# Mutations in an antibody Fv modelled against the DRBM domain of spermatid perinuclear RNA-binding protein

The binder covered a surface made of two loops, their flanking strands and the start of a helix on the DRBM domain of human spermatid perinuclear RNA-binding protein. Binding was never measured, and all structures and outcomes described here were computed predictions.

Target sequence: DLMNALMRLNQIRPGLQYKLLSQSGPVHAPVFTMSVDVDGTTYEASGPSKKTAKLHVAVKVLQAMGY

Starting antibody Fv: VH: EVQLVESGGGLVQPGGSLRLSCAASGFTFSQYRMNWVRQAPGKGLEWVGEIGDKKKGGTTHYAESVKGRFTISRDDSKNSLYLQMNSLKTEDTAVYYCARDLNADADTDDDDDDDSPWGQGTTVTVSS VL: DIVMTQTPLSLSVTPGQPASISCKSSQSLTNPYGFAYLNWVLQKPGQSPQRLIYEVEFRDSGVPDRFSGSGSGTDFTLKISRVEAEDVGVYYCMQLGYFPTFGQGTKLEIK

Predicted starting complex, target first:
């Protein structure tokens, strides 16, 4: 579940620092790209808001961990 | 608490002009795109236009139905949004709402649930 | 302009029963990243409009979990799993991927 991914990842790896890599797209429909480093690997993803981009990053991390 | 309060509505003849205001409070006004949305009596919602935040240079965009006749402006020092309506037509009769950025969390640092407040509206009647 | 078409335009629902509102856009709202900028707005009788759902599926604060949104491309749906008396009003979909446009509205009434 996308809504729960940030919570789940924080339970597994507290204190992760998400970074804004870029903001692109038209003013009324921006695309945010966020990243996080976990165990030496950088994961990134995009979303229509910073929050949603972070959720997508967390999903990628959880998938890589086998969740 | 976030509040948006519209004012300036009234009765005006076709071809006339009217200026609406929207007073904002409870948030950093300069950081948000603002919108005007209207609703004709017994009809649905219609977007009128937008004005970008300070970072976006205050760029304006308008619905085709009002382009060239309406002008949106803002004064960040007064936390105020304006709609100058010229060459008014009977079709412009509506309740006019101001609304903060229609996209949730798009360009803010706030990770909490976004609130997308609309004002209470101000009524413009264009009739001869 | 992107035309948003809602069906049905009117619903009459027995309390406790589900309701479903369809919203179709004249062109795809899904961008190359797989996102769509589509919101649902409710206007209760005598009130200003208020957002219910943003980014297709995310509920605003205070919106009960009986409301859910879904869809992609040109087809989007708002579902209410169990309609309550407080849900009466007019529901609008709106797109924000281009200059904003609204559907015609769907009036929900209690039967």
């Amino acid at each position: 579940d996308l809504m729960n991914a940030l919570m789940r990842l924080n339970q597994i790896r507290p204190g992760l620092q998400y970074k804004l890599l870029s903001q692109s797209g038209p003013v009324h429909a921006p695309v945010f790209t966020m990243s996080v480093d976990v165990d030496g690997t950088t994961y990134e993803a995009s979303g229509p808001s910073k929050k949603t981009a972070k959720l997508h990053v967390a999903v990628k991390v959880l998938q890589a961990m086998g969740y | 608490e976030v509040q948006l309060v519209e004012s300036g509505g009234g009765l005006v003849q076709p071809g006339g002009s009217l200026r609406l205001s929207c007073a904002a409070s409870g948030f950093t006004f300069s950081q948000y795109r603002m919108n005007w949305v209207r609703q004709a009596p017994g009809k649905g919602l219609e977007w009128v236009g937008e004005i970008g935040d300070k970072k976006k240079g205050g760029t304006t965009h308008y619905a085709e139905s009002v382009k060239g006749r309406f002008t949106i402006s803002r004064d960040d020092s007064k936390n105020s949004l304006y709609l100058q309506m010229n060459s008014l037509k009977t079709e412009d009769t509506a309740v006019y709402y101001c609304a903060r950025d229609l996209n949730a969390d798009a360009d803010t640092d706030d990770d909490d649930d976004d609130d997308s407040p609309w004002g209470q509206g101000t009524t413009v009647t264009v009739s001869s | 302009d992107i035309v948003m078409t809602q069906t049905p335009l009117s619903l009459s629902v027995t309390p406790g029963q589900p309701a479903s509102i369809s919203c179709k856009s004249s062109q795809s709202l899904t961008n190359p990243y797989g996102f769509a900028y589509l919101n649902w707005v409710l206007q209760k009788p005598g009130q200003s409009p208020q957002r219910l759902i943003y980014e297709v599926e995310f509920r605003d604060s205070g919106v009960p979990d009986r409301f859910s949104g879904s869809g992609s491309g040109t087809d989007f749906t708002l579902k209410i799993s169990r309609v309550e008396a407080e849900d009466v009003g007019v529901y609008y979909c709106m797109q924000l991927g281009y200059f904003p446009t609204f559907g015609q509205g769907t009036k929900l009434e209690i039967k």

Numbering ran sequentially along each chain, without an antibody numbering scheme. Binder residues are marked heavy-chain or light-chain, and all others belong to the target.

In the starting model, both binder chains met the target loop running from G25 to P30. The light chain also lay across target S46, G47 and P48 and reached the helix at T52 and H56.

## The heavy-chain loops

In trial 1, the binder carrying heavy-chain E50->S and D105->H was predicted to attach about as firmly as the starting design. Heavy-chain E50 had only grazed target H28, and serine made no steady contact, while the new histidine just reached target S49. Neither position contributed much in this model, which may explain the tolerance. The mutations were not kept.

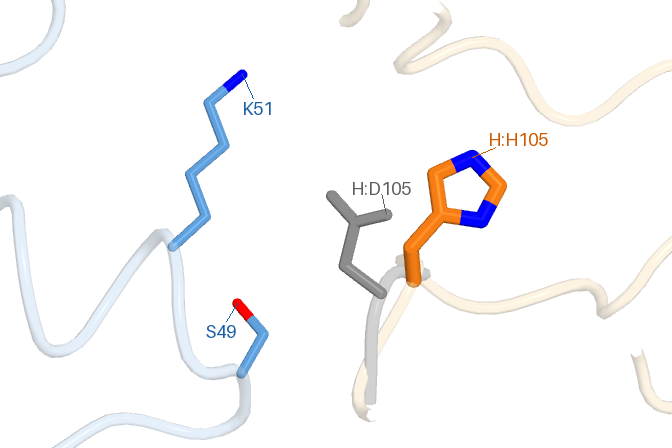
Heavy-chain D105->H near target S49 and K51, with the old side chain in gray, the new one in orange and target residues in blue. These views use one predicted model apiece and draw its polar contacts as dashes; a bond that most other predictions lack is treated as absent in the text.

In trial 2, the variant with heavy-chain N103->S and D107->T behaved in the model much like the starting design. The shorter serine lost the asparagine's hydrogen bond to the backbone of target H28, and threonine gave up faint contacts with Q23 and F32. A new backbone hydrogen bond between heavy-chain T108 and target K51 may have compensated. The starting design stayed in place.

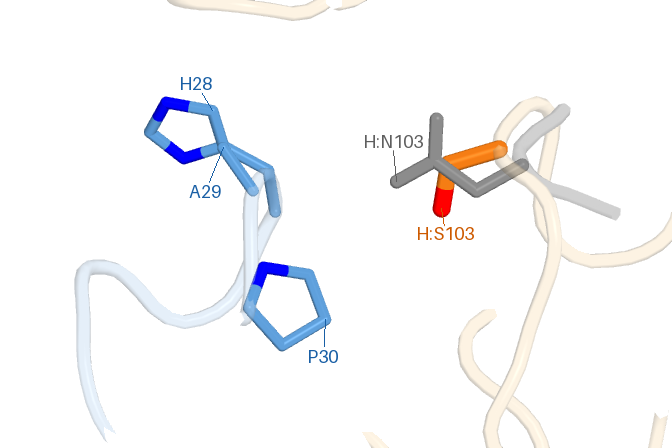
Heavy-chain N103->S beside target H28, A29 and P30.

## Around target V27 and H28

Trial 3 introduced heavy-chain R33->N and A106->S: a better predicted binder. The arginine had rested against target H28, whereas asparagine lay against V27. The serine, like the alanine before it, made only glancing contacts. Target H28 gained a hydrogen bond from the backbone of light-chain Y98 and a contact with light-chain P100. Removing a long, positive side chain may have let this loop settle between the chains, although neither mutation was tested alone. Both were carried forward.

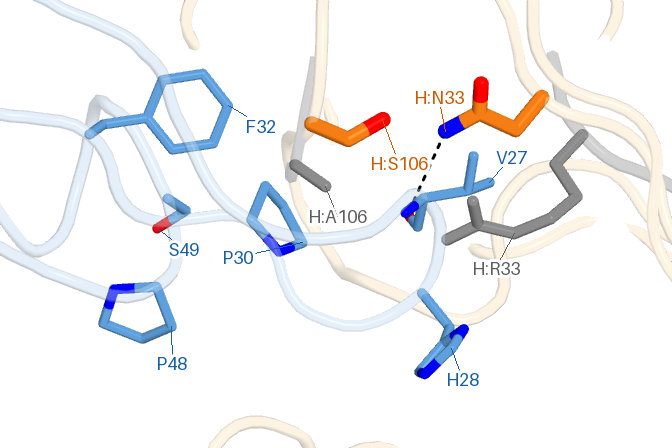
Heavy-chain R33->N and A106->S with target V27, H28, P30, F32, P48 and S49.

For trial 4, heavy-chain G58->Y and light-chain G97->L and F99->L were built into the best design so far, and the variant was computed to be the stronger binder. Heavy-chain position 58 had no steady contact before or after, and light-chain position 97 remained at the fringe of target H28 and A29. Light-chain L99 largely gave up the phenylalanine's contact with H28, which now lay against light-chain L96. Repacking around the histidine was a possible cause, but the contacts did not clearly explain the gain. All three mutations were kept.

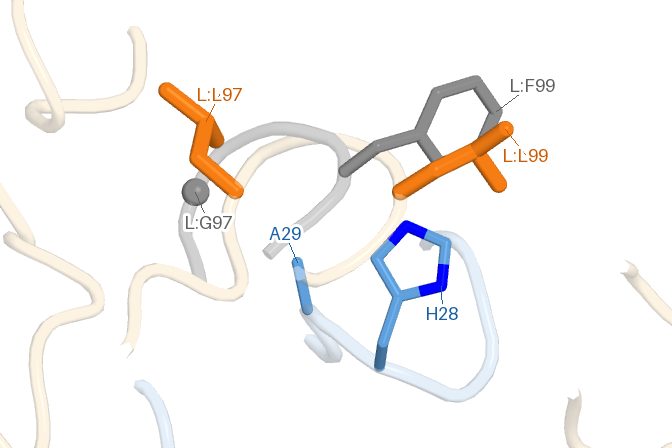
Light-chain G97->L and F99->L beside target H28 and A29.

In trial 5, heavy-chain K56->R and light-chain L96->T produced tighter predicted binding than the best design so far. Arginine did what lysine had done, hydrogen bonding to the backbone of target G25 and lying against V27. Threonine kept the leucine's contact with target H28 and added a hydrogen bond to its backbone, which a leucine side chain cannot offer. Farther away, heavy-chain D110 gained a salt bridge with target K54, and the backbone of heavy-chain D107 bonded to K50. The threonine hydroxyl was a plausible contributor, though its effect was not isolated and the bond from light-chain Y98 was lost. Both mutations were carried forward.

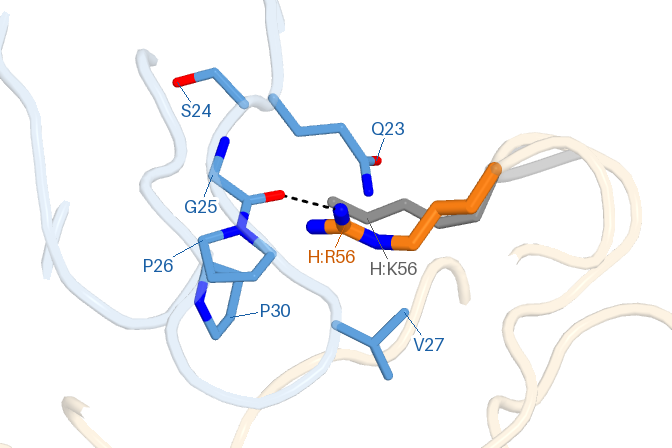
Heavy-chain K56->R with target Q23, S24, G25, P26, V27 and P30.

With heavy-chain N33->H and A104->G, the binder in trial 6 was expected to hold the target about as firmly as the best design so far. Histidine stayed against target V27 and added a hydrogen bond to Q23. Glycine, lacking the alanine's methyl group, kept little contact with target S49, and the salt bridge to K54 disappeared. Gains and losses may have cancelled, and neither mutation was kept.

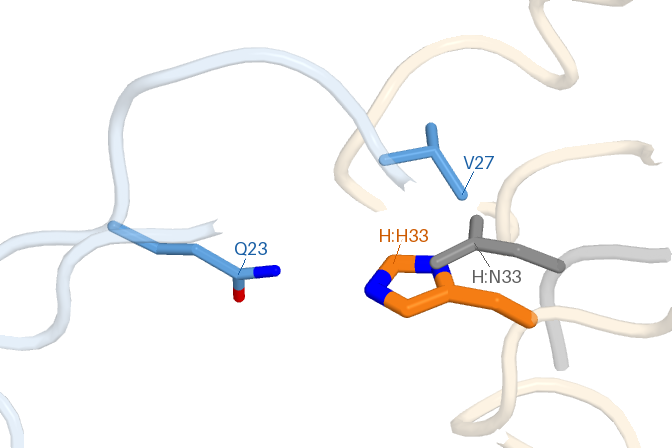
Heavy-chain N33->H beside target Q23 and V27.

## The light-chain aromatics and heavy-chain CDR3

In trial 7, the variant with heavy-chain D113->Y and light-chain F35->I and Y54->D was modelled as a poorer binder than the best design so far. Isoleucine still covered target S46 to P48 and added V31, but no longer reached H56. The new tyrosine lost the aspartate's loose contacts with target S49, K50 and K51. Light-chain D54, replacing a framework tyrosine that had skimmed target K51, met T52 and hydrogen bonded to S49, while light-chain E55 lost its own bond to S49. The binder also shifted on the target, making the cause hard to assign. The variant was dropped.

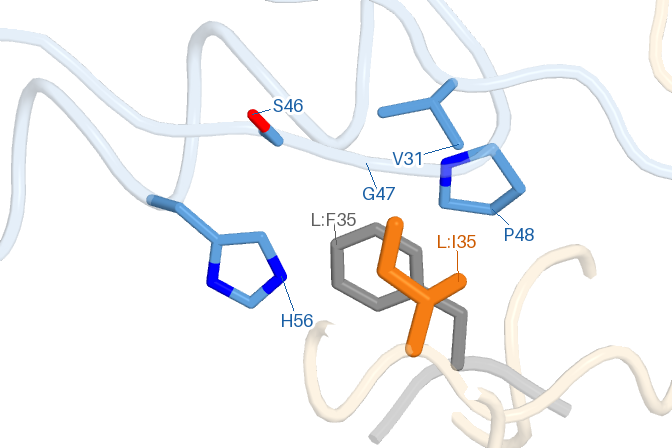
Light-chain F35->I with target V31, S46, G47, P48 and H56.

Trial 8 paired heavy-chain N33->H with light-chain Y33->L: essentially no change in predicted binding. Histidine preserved the contact with target V27, and leucine took the tyrosine's place against V31. A valine side chain offers only a hydrophobic surface, so an aromatic ring was apparently unnecessary there. The best design so far was retained.

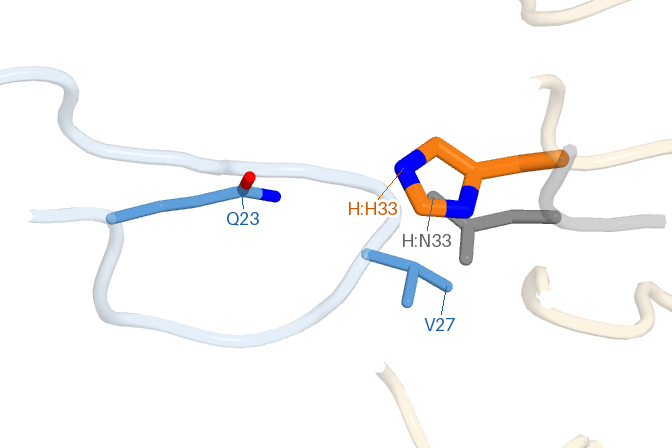
Heavy-chain N33->H with target Q23 and V27.

The trial 9 variant added heavy-chain D105->W and light-chain Y33->I and F35->Q to the best design so far, and it was predicted to be the weaker binder. Tryptophan lay against target F32 and K50, where aspartate had only brushed F32. However, isoleucine lost the contact with target V31, and the polar glutamine kept G47 and P48 but not S46 or H56. Reduced light-chain coverage may have outweighed the added heavy-chain contact, or the tryptophan may itself have been unfavorable. None of the mutations was kept.

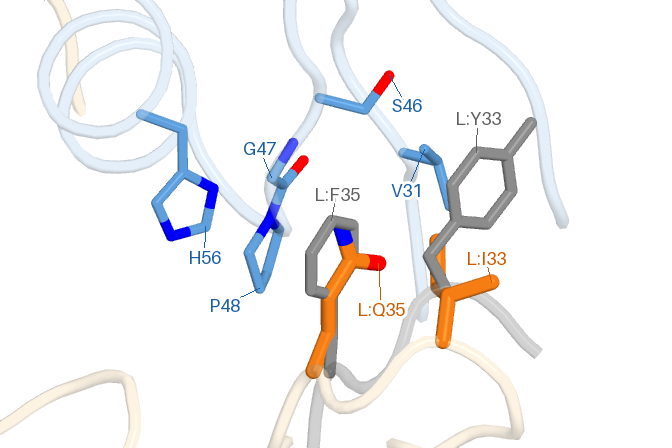
Light-chain F35->Q and Y33->I with target V31, S46, G47, P48 and H56.

Compared with the best design so far, heavy-chain D105->W with light-chain Y33->Q and L97->V gave looser computed binding in trial 10. Tryptophan now spread over target H28, P30, F32 and S49. Glutamine only grazed V31, light-chain F35 lost target H56, and valine was as peripheral as the leucine it replaced. Extra tryptophan contact had again accompanied a weakened contact at V31, so the two effects could not be separated. The variant was set aside.

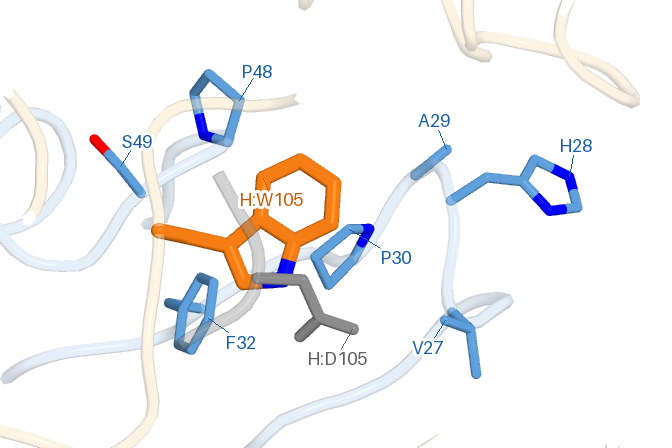
Heavy-chain D105->W with target V27 through P30, F32, P48 and S49.

Carrying heavy-chain S106->D and D107->Y and light-chain Y37->M, the binder in trial 11 was predicted to attach less firmly. Methionine preserved the contacts with target A29 and P48 but, without a hydroxyl, lost the hydrogen bond to the backbone of P30. Heavy-chain position 106 stayed marginal, and heavy-chain position 107 traded a backbone hydrogen bond to target K50 for simple packing. The K54 salt bridge was also lost. Together these polar losses may have caused the decline, and the mutations were discarded.

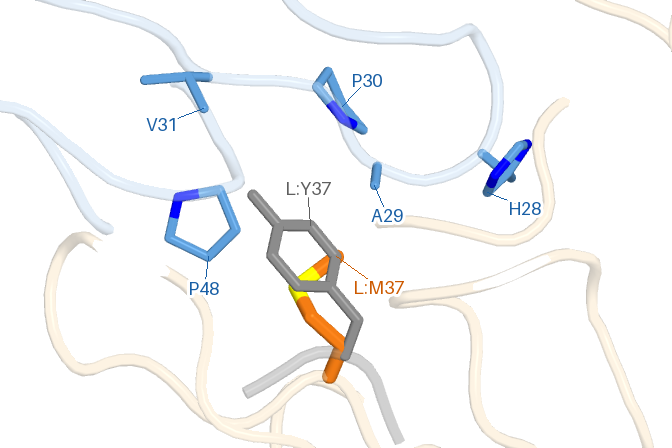
Light-chain Y37->M with target H28, A29, P30, V31 and P48.

## Heavy-chain CDR3 across the target loops

In trial 12, the variant with heavy-chain A104->G, D105->A and S116->A was modelled as roughly equivalent to the best design so far. Glycine loosened the contact with target S49, but heavy-chain A105, replacing an aspartate at the edge of target F32, met S49 and K51. Heavy-chain position 116 remained out of steady contact. One small side chain seemed to stand in for another, and the variant was not adopted.

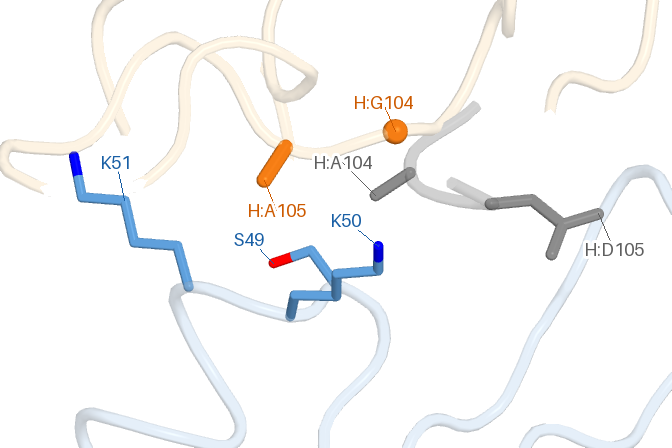
Heavy-chain D105->A and A104->G near target S49, K50 and K51, with the old binder laid onto the new pose.

Trial 13 combined heavy-chain N33->H and N103->D: no appreciable change in computed binding. Histidine again lay against target V27. Aspartate stayed against H28 but lost the hydrogen bond to its backbone, consistent with removal of the amide donor. As in trial 2, that bond appeared replaceable, here perhaps by a backbone bond between heavy-chain S106 and target K50. The best design so far stood.

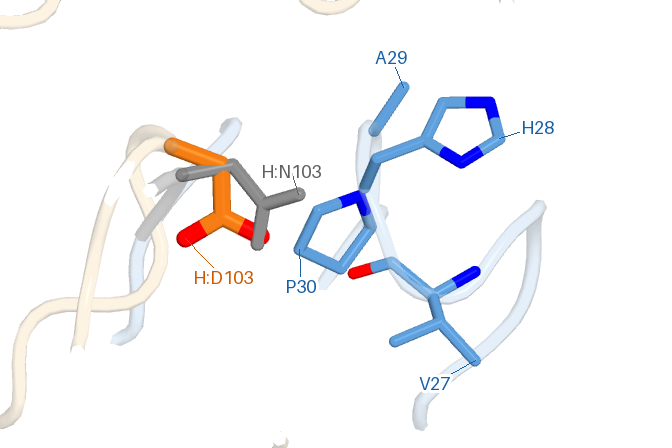
Heavy-chain N103->D beside target V27, H28, A29 and P30.

## The target P48 loop and heavy-chain CDR2

For trial 14, heavy-chain R56->T and light-chain F35->W and E55->Y were built into the best design so far, giving a far weaker predicted binder. Threonine kept target V27 but lost the hydrogen bond to G25. Tryptophan retained all the phenylalanine's contacts and added V31. The glutamate had hydrogen bonded to target S49 and T52, whereas tyrosine bonded to the backbone of P48 instead. A carboxylate suits hydroxyl groups at the start of a lysine-rich helix, so its removal was a plausible cause, though the other mutations could have contributed. The variant was rejected.

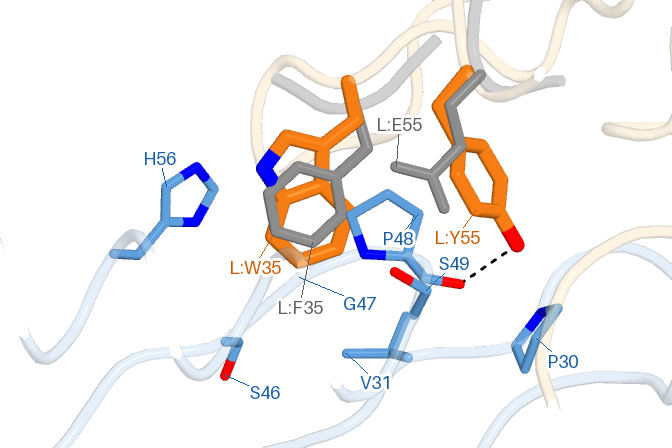
Light-chain F35->W and E55->Y with target P30, V31, S46 through S49, and H56.

In trial 15, heavy-chain K55->E and light-chain F35->M produced predicted binding comparable to that of the best design so far. Glutamate lost the lysine's hydrogen bond to target Q23, but heavy-chain R56 left G25 and V27 to take over that role. Methionine covered target S46 to P48 and V31 without reaching H56, suggesting that a flexible hydrophobic side chain could replace the ring. Neither mutation was kept.

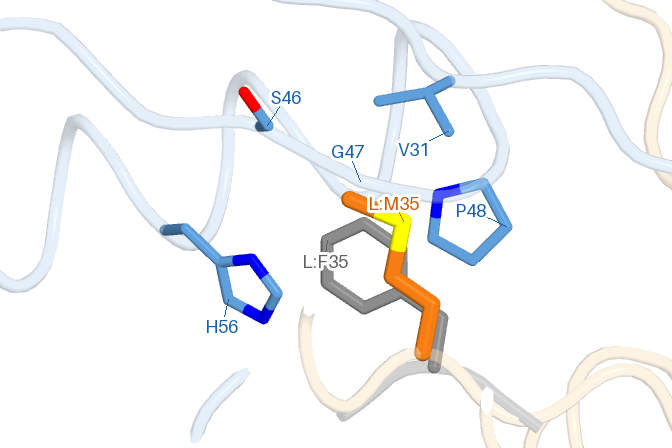
Light-chain F35->M with target V31, S46, G47, P48 and H56.

## The whole interface

The best design overall came from trial 5. It carried heavy-chain R33->N, K56->R, G58->Y and A106->S, with light-chain L96->T, G97->L and F99->L. It was predicted to bind far better than the starting design, with moderate confidence in the modelled interface.

Final design: VH: EVQLVESGGGLVQPGGSLRLSCAASGFTFSQYNMNWVRQAPGKGLEWVGEIGDKKRGYTTHYAESVKGRFTISRDDSKNSLYLQMNSLKTEDTAVYYCARDLNADSDTDDDDDDDSPWGQGTTVTVSS VL: DIVMTQTPLSLSVTPGQPASISCKSSQSLTNPYGFAYLNWVLQKPGQSPQRLIYEVEFRDSGVPDRFSGSGSGTDFTLKISRVEAEDVGVYYCMQTLYLPTFGQGTKLEIK

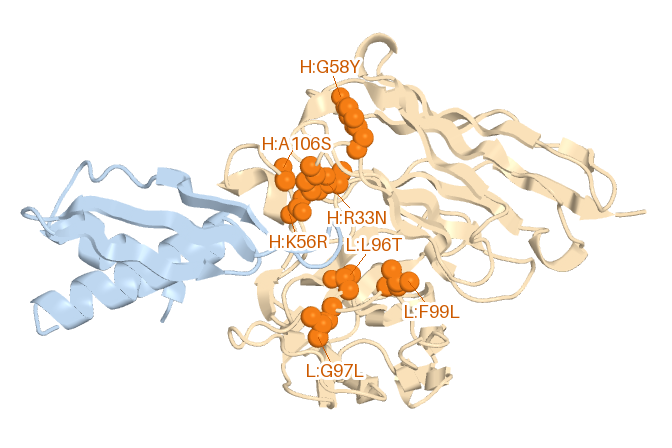
The final complex, with the target in pale blue, the binder in pale orange and side chains that differ from the start as orange spheres.

The predictions favored surrounding target V27 and H28 with compact side chains and supplying hydrogen bonds to that loop's backbone. Asparagine or histidine suited heavy-chain position 33, and threonine suited light-chain position 96. Heavy-chain E50 and N103 and light-chain P100 also met H28, while the long heavy-chain K55 and R56 reached target Q23 and G25.

Across target V31 and S46 to P48, they favored hydrophobic cover: tyrosine or leucine at light-chain position 33, and phenylalanine or methionine at light-chain position 35. They also favored keeping the hydroxyl of light-chain Y37 for the target P30 backbone and the carboxylate of light-chain E55 for S49 and T52. Heavy-chain D110 and D114 matched the charges of target K54 and K51, although the K54 bridge was repeatedly lost without a predicted penalty.

The mutations to avoid were those seen only in weaker predicted binders, chiefly light-chain E55->Y and Y37->M, heavy-chain R56->T and D105->W, isoleucine or glutamine at light-chain positions 33 and 35, and light-chain F35->W. Each came with other mutations, so these cautions applied most securely to the combinations tried.